The target is a Streptomyces protein containing a PucR C-terminal helix-turn-helix domain, and the sequence here may be just one domain of it. The binder is a nanobody.

Target: MPHTTPPIPGEGSAPATLERLLAAVPADVRAVFSARTLRPLLPEHDRTGTLLHTLETFLHHDASWSRTAAALHLHVNTVRYRIHRIEHLTGRDLTRLSHRLDLRAALLCRAGAGEGAA

Starting nanobody: QVQLQESGGGSVQAGGSLRLSCVASGSDRIIDIMDWYRQAPGKQRELVAGIFSDGSTDYGDFVKGRFTISRDNAKNTVYLQMDSLKPEDTAVYYCAAIQRLSSGRSEEYWGHGTQVTVSS

Predicted complex (target, then binder):
Amino acid sequence: MPHTTPPIPGEGSAPATLERLLAAVPADVRAVFSARTLRPLLPEHDRTGTLLHTLETFLHHDASWSRTAAALHLHVNTVRYRIHRIEHLTGRDLTRLSHRLDLRAALLCRAGAGEGAA
Amino acid sequence: QVQLQESGGGSVQAGGSLRLSCVASGSDRIIDIMDWYRQAPGKQRELVAGIFSDGSTDYGDFVKGRFTISRDNAKNTVYLQMDSLKPEDTAVYYCAAIQRLSSGRSEEYWGHGTQVTVSS
């Protein structure tokens, strides 16, 4: 059956993680999704990459302000401001799981696009 | 509807200080985010400092502790104390305000800018 019909992403091989599932999505779809979702945080709009890095760290630490502050060597006050700014720029509410999942997916799609060499 | 009015710009010698103010009018709500940006000729606009209504703040890396942002929520006013000014700080400084709407999207407002000139 699979050898006569091209597999739909995720159908021909059952990915076990979100990252593996997203890797099965066509590259151009992943690129558009990540670019649109993360647009105000990308280098074209934030040359320092500071907000993008803060978001990655925040999601890595399960949306914990204190663990993020420790990881970034920042006062929690700075992390709180940056998270508020990310929310306003992206139109997301980082207290909501569905919104964090959209942002995490976008970060995974972006990392996959540039990851192969390292 | 929100209007931003900057003041306090001007000319100063290197090592000097200036205090910028920006008043937001036309809103009966406390503004969520009030920021200062700057843009020198031929350069991209960059964040100088930002402050959220809860008092949390951030600064651009180039600030290096020389500037302090503060706000008075009752007056919807943001201040930028600029100390140890360098010629590299010469730019137009813009006040910006960001307010989240009930839709979950944000509305962004900009002042007209105030010139800061630091001579050596």

The site is a helical stretch of the target from Asn77 to Leu89, plus Arg47 in a loop. Numbering runs sequentially along each chain, with no antibody scheme. Every structure and outcome here is a computer's prediction, with nothing measured at the bench.

## G50T

The binder's Gly50, in CDR2, grazes the target's Tyr81. What does G50T do to predicted affinity? It reduces it sharply. The mutant has no reliable docked position, perhaps because there is no room here for a side chain.

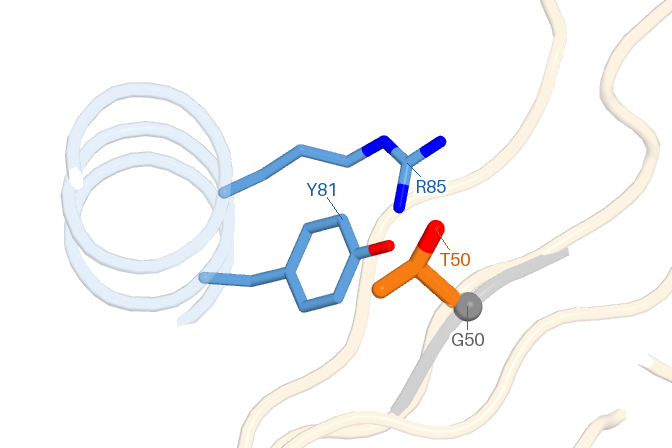
G50T overlaid on the earlier pose near Tyr81 and Arg85, with the old side chain gray, the new one orange and target residues blue. Only one of the repeated predictions is pictured each time, with dashes for its possible hydrogen bonds; a bond that most other predictions lack is treated as absent in the text.

## R100Q

Arg100, in CDR3, rests against the target's His88 and hydrogen-bonds to its Glu87 backbone. Is R100Q an upgrade? No, a large predicted downgrade. The complex becomes uncertain, possibly because glutamine lacks arginine's reach and charge.

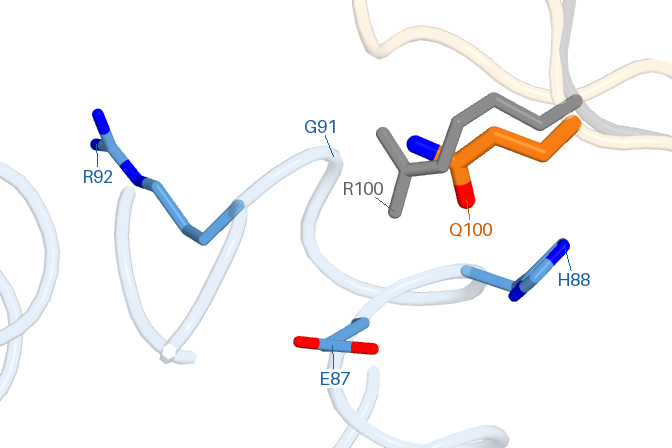
R100Q overlaid on the earlier pose near Glu87 and His88.

## R105Y

CDR3's Arg105 has no lasting contact with the target. What is the binding outcome of R105Y? A predicted improvement, and the mutation is kept. Tyrosine makes no lasting contact either, so the contacts leave the gain unexplained.

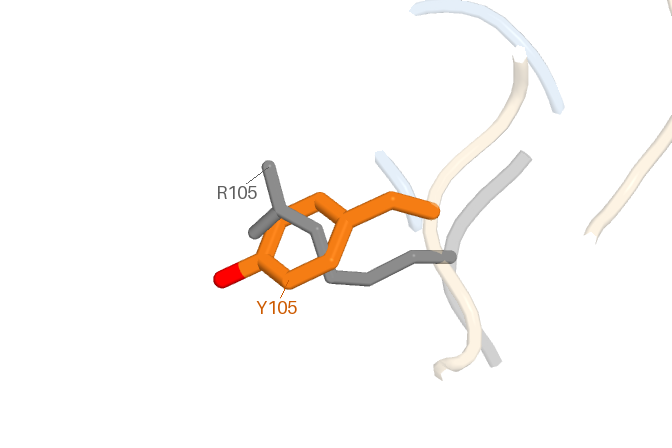
R105Y, with no target residue close enough to draw.

## D58Y

Asp58, in CDR2, lies against the target's Thr78, Tyr81 and Arg82, forming a salt bridge with the last. Will the target be bound less tightly after D58Y? Yes, much less tightly, by prediction. No convincing pose emerges, probably because a bulky neutral ring cannot replace the charge pair.

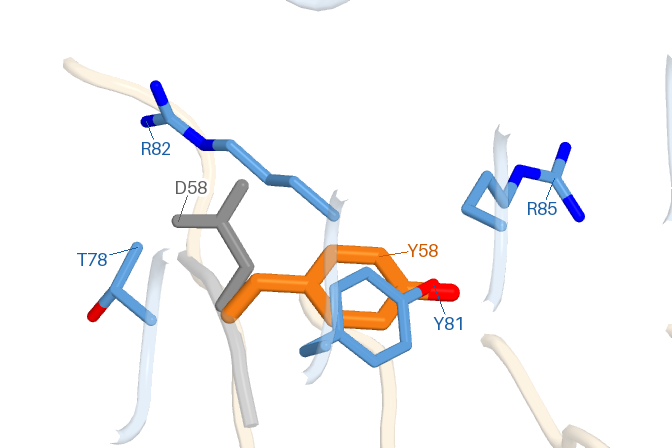
D58Y overlaid on the earlier pose near Thr78, Tyr81 and Arg82.

## G50I

How does G50I, at the binder glycine that brushes the target's Tyr81, affect recognition? Predicted recognition suffers badly. Isoleucine, like threonine, leaves the docking unresolved, which suggests crowding regardless of polarity.

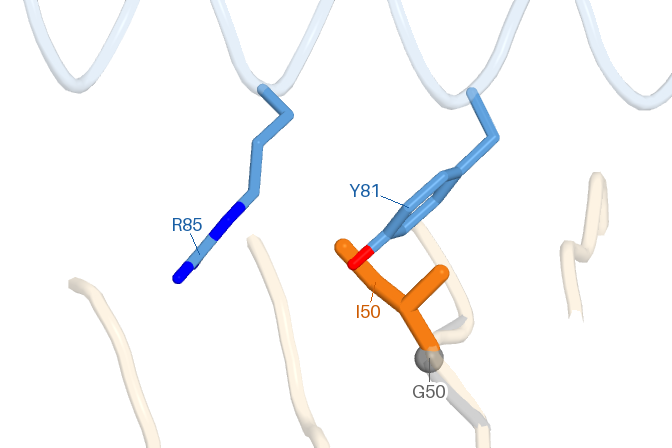
G50I overlaid on the earlier pose near Tyr81 and Arg85.

## I51L+G55S

In CDR2, Ile51 just reaches the target's Tyr81, and Gly55 its Asn77. What does I51L+G55S do to affinity? The prediction drops steeply. Leu51 still skims Tyr81, while Ser55 has no stable contact. Farther off, the binder's Asp32 and Ser106 lose their hydrogen bonds to the target's His88, and Ser106 its packing too. The binder may have shifted, but neither mutation can be singled out.

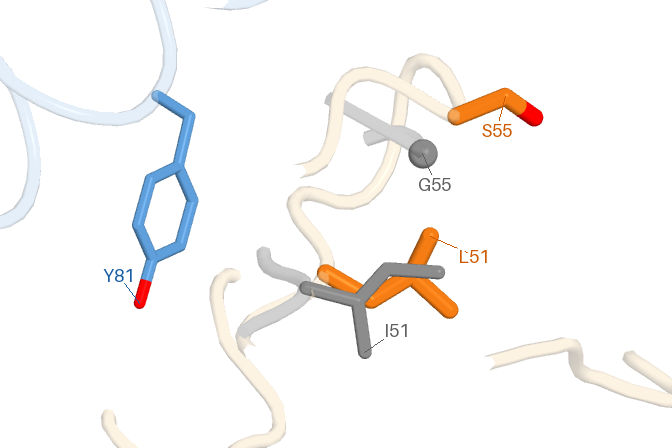
I51L+G55S beside Tyr81.

## T57Y+R100Y

The binder's Thr57 hydrogen-bonds to the target's Asn77, and Arg100 engages its Glu87 backbone and His88. Is T57Y+R100Y an upgrade? No, a major predicted downgrade, with no dependable pose. Losing Arg100 may be enough, given R100Q, but the two effects cannot be separated.

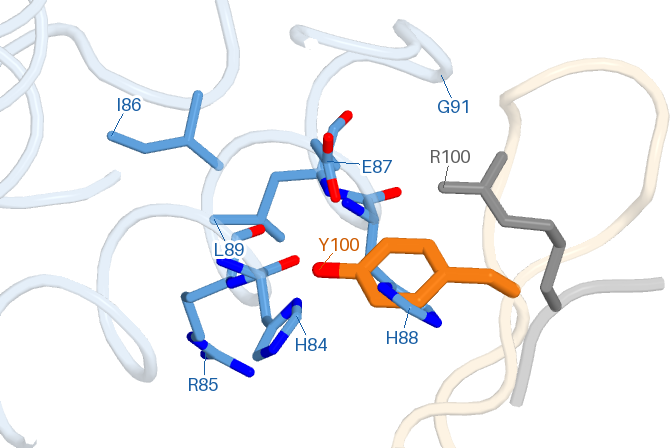
R100Y overlaid on the earlier pose near Glu87 and His88.

## S56Y

Ser56, in CDR2, nestles among the target's Asn77, Arg80 and Tyr81. What is the outcome of S56Y? A large reduction in modelled binding. The mutant finds no clear placement, suggesting that a small residue suits this spot.

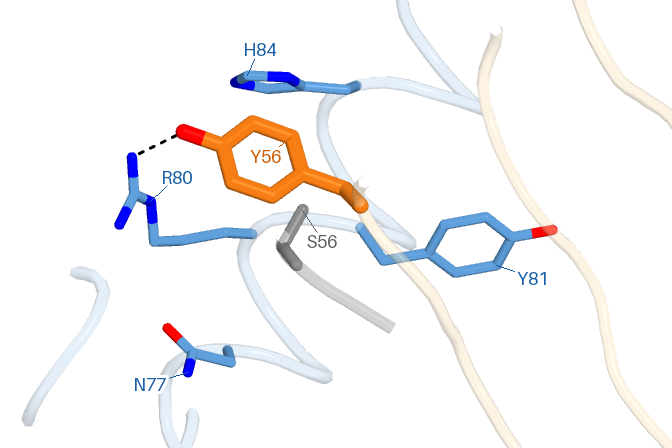
S56Y near Asn77, Arg80 and Tyr81.

## S106Y

CDR3's Ser106 touches the target's His88 and hydrogen-bonds to its backbone. Will binding be looser after S106Y? Yes, it is predicted to be far looser. Tyrosine lies against the target's Pro40 and Leu89 instead.

The binder's Phe52, Ile98 and Arg100 pick up the target's Tyr81, Leu89 and Gly91 respectively, while Ser56 loses Asn77 and Ile98 loses His88. The new packing apparently cannot make up for the weakened hold on His88.

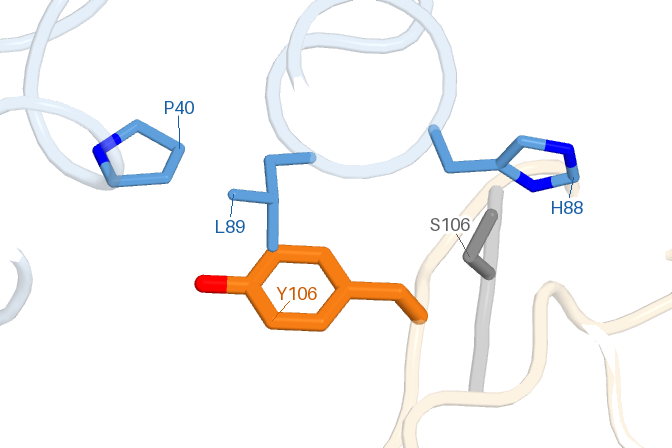
S106Y near Pro40, His88 and Leu89.

## S106L

How does S106L, at the same binder serine that bonds to the target's His88 backbone, affect recognition? Computed recognition falls a long way. The pose becomes doubtful, plausibly because leucine adds bulk and has no hydroxyl to offer.

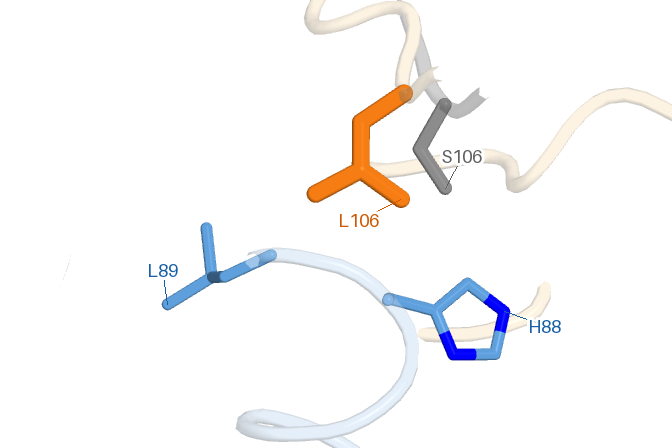
S106L overlaid on the earlier pose near His88 and Leu89.

## D54Y+E108F

In the starting design, CDR2's Asp54 makes a salt bridge with the target's Arg80 and a hydrogen bond to its His84. CDR3's Glu108 only grazes the target's Arg85. What does D54Y+E108F do to predicted affinity? It cuts it heavily, leaving no trustworthy complex. Removing two acids near an arginine-rich surface could explain this, though their shares are unknown.

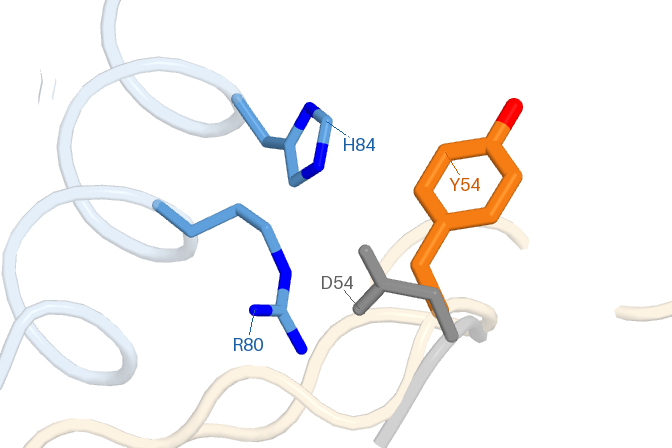
D54Y overlaid on the earlier pose near Arg80 and His84.

## I98L+E108Q

In CDR3, Ile98 leans on the target's His88, and Glu108 is at the fringe of its Arg85. Is I98L+E108Q an upgrade? Yes, a predicted upgrade, and both mutations join R105Y in the best design so far. Leu98 touches His88 and now Leu89 as well, while Gln108 stays marginal. Leucine's different branching may fit this patch better, but neither mutation is tested alone.

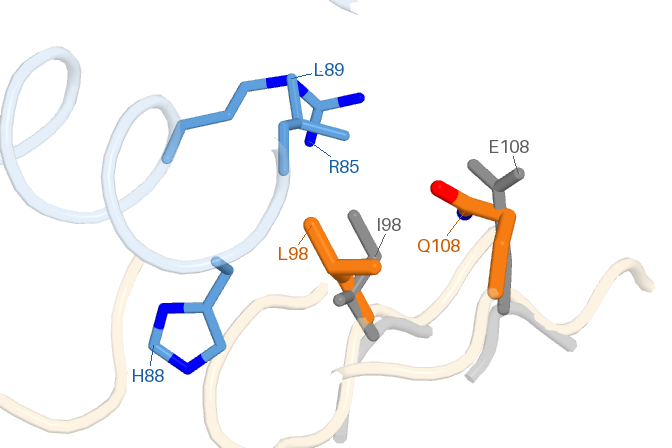
I98L+E108Q near Arg85, His88 and Leu89.

## G50R

The binder's Gly50 still lies at the edge of the target's Tyr81. What is the outcome of G50R? A severe reduction in predicted binding, with no settled pose. Polar, greasy and charged replacements have all fared alike, so lack of space is the simplest inference.

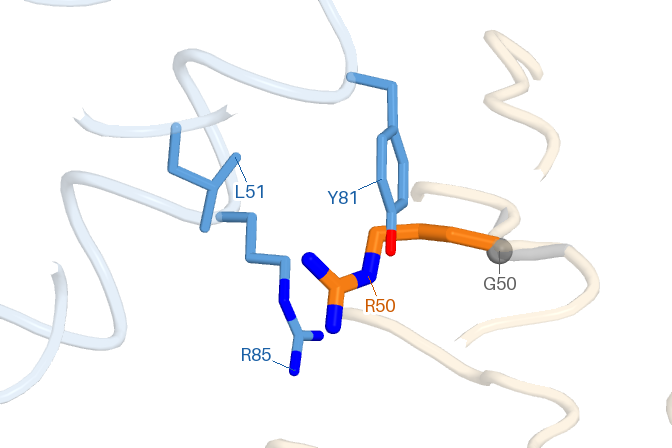
G50R overlaid on the earlier pose near Leu51, Tyr81 and Arg85.

## S56I

Will the target be held less tightly after S56I, at the binder serine tucked against its Asn77, Arg80 and Tyr81? Yes, far less tightly in the prediction. Isoleucine keeps all three neighbors, and the binder's Arg100 even regains a hydrogen bond to the target's Glu87 backbone. The contacts don't explain the loss, though together with S56Y it hints at a preference for something small and polar.

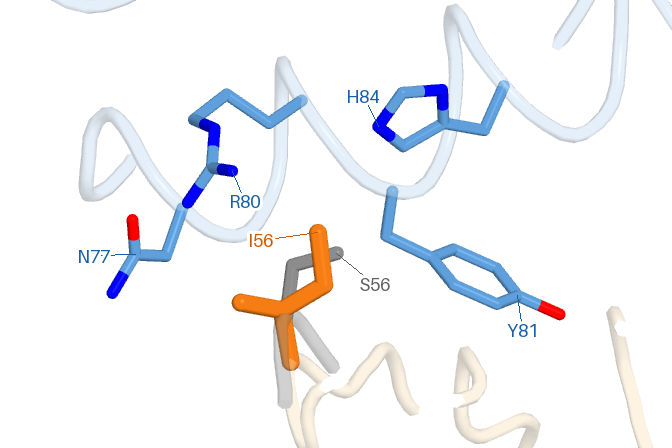
S56I near Asn77, Arg80 and Tyr81.

## S106D

The binder's Ser106 retains its hydrogen bond to the target's His88 backbone. How does S106D affect recognition? Predicted recognition suffers greatly, and the docking is uncertain. Aspartate is polar but normally cannot donate a hydrogen bond. All three replacements point to a need for a compact hydroxyl here.

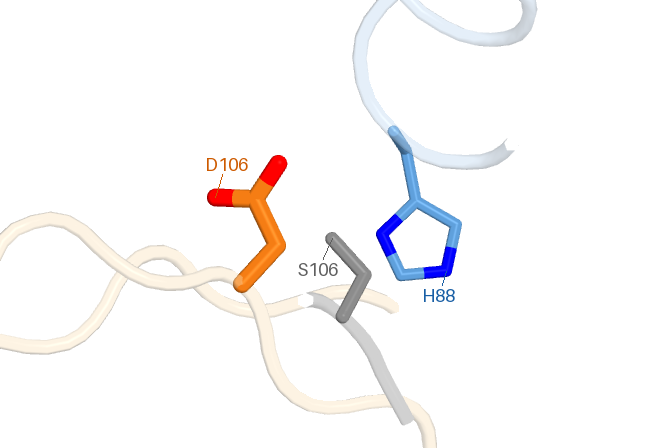
S106D beside His88.

## I33F

In the best design so far, CDR1's Ile33 sits against the target's Tyr81, Arg85 and His88. What does I33F do to predicted affinity? It raises it, and the mutation is carried forward. Phenylalanine keeps those contacts and adds His84. Its broad ring probably covers more of this helix face, where aromatic side chains and arginine make good partners.

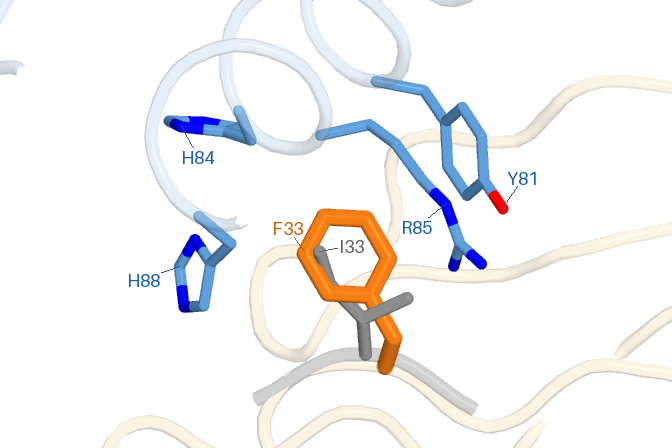
I33F near Tyr81, His84, Arg85 and His88.

## D32Y

Next door in CDR1, Asp32 touches and hydrogen-bonds to the target's His88. Is D32Y an upgrade? No, a steep predicted downgrade. Tyrosine hardly reaches the histidine, so the likely cost is a lost hydrogen bond with little packing in return.

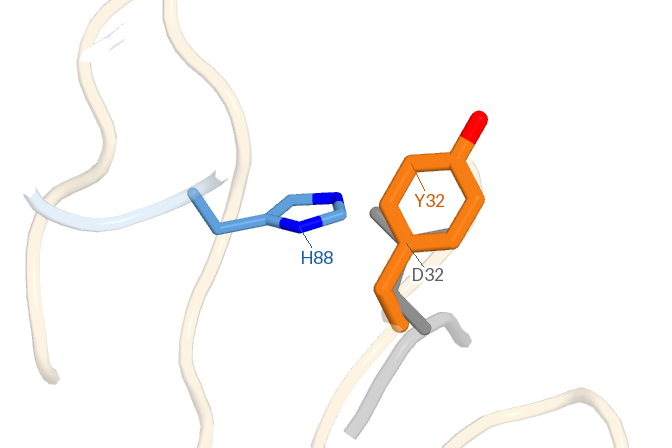
D32Y beside His88.

## What this target wants

The best design overall carries I33F+I98L+R105Y+E108Q. It is predicted to bind far better than the starting nanobody, with a confidently modelled interface.

Final nanobody: QVQLQESGGGSVQAGGSLRLSCVASGSDRIIDFMDWYRQAPGKQRELVAGIFSDGSTDYGDFVKGRFTISRDNAKNTVYLQMDSLKPEDTAVYYCAALQRLSSGYSEQYWGHGTQVTVSS

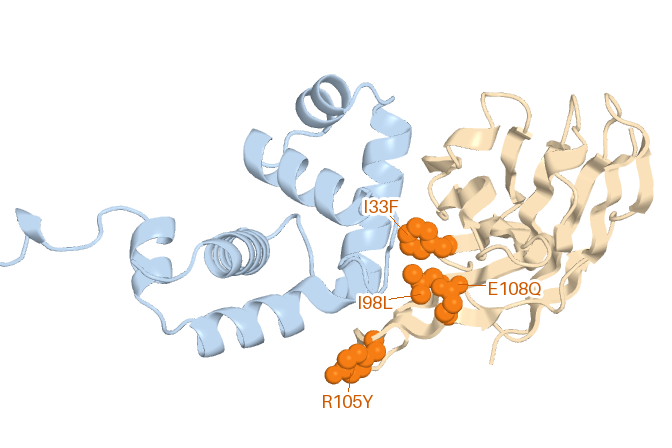
The final complex, with the target pale blue, the binder pale orange and the side chains that differ from the start as orange spheres.

The predictions favor surrounding the target's His88. The binder's Asp32 and Ser106 supply hydrogen bonds, while Phe33, Phe52, Leu98 and Arg100 pack around it. An aromatic ring suits position 33, spanning four residues of the helix. Leucine at 98 reaches the target's Leu89, though its benefit is seen only together with E108Q. Tyrosine at 105 is favored for reasons the contacts don't reveal.

Elsewhere, the models favor polar partners. The binder's Asp58 and Asp35 pair with the target's Arg82 and Arg85. Its Asp54, Thr57, Tyr37 and Gln44 hydrogen-bond to the target's His84, Asn77, Arg85 and Arg47 respectively. Of these six binder positions, only 58 is tested alone.

Finally, the predictions favor keeping the binder's glycine at 50, serine at 56 and 106, and arginine at 100. They argue against adding bulk at those small residues or trading an interface aspartate for tyrosine.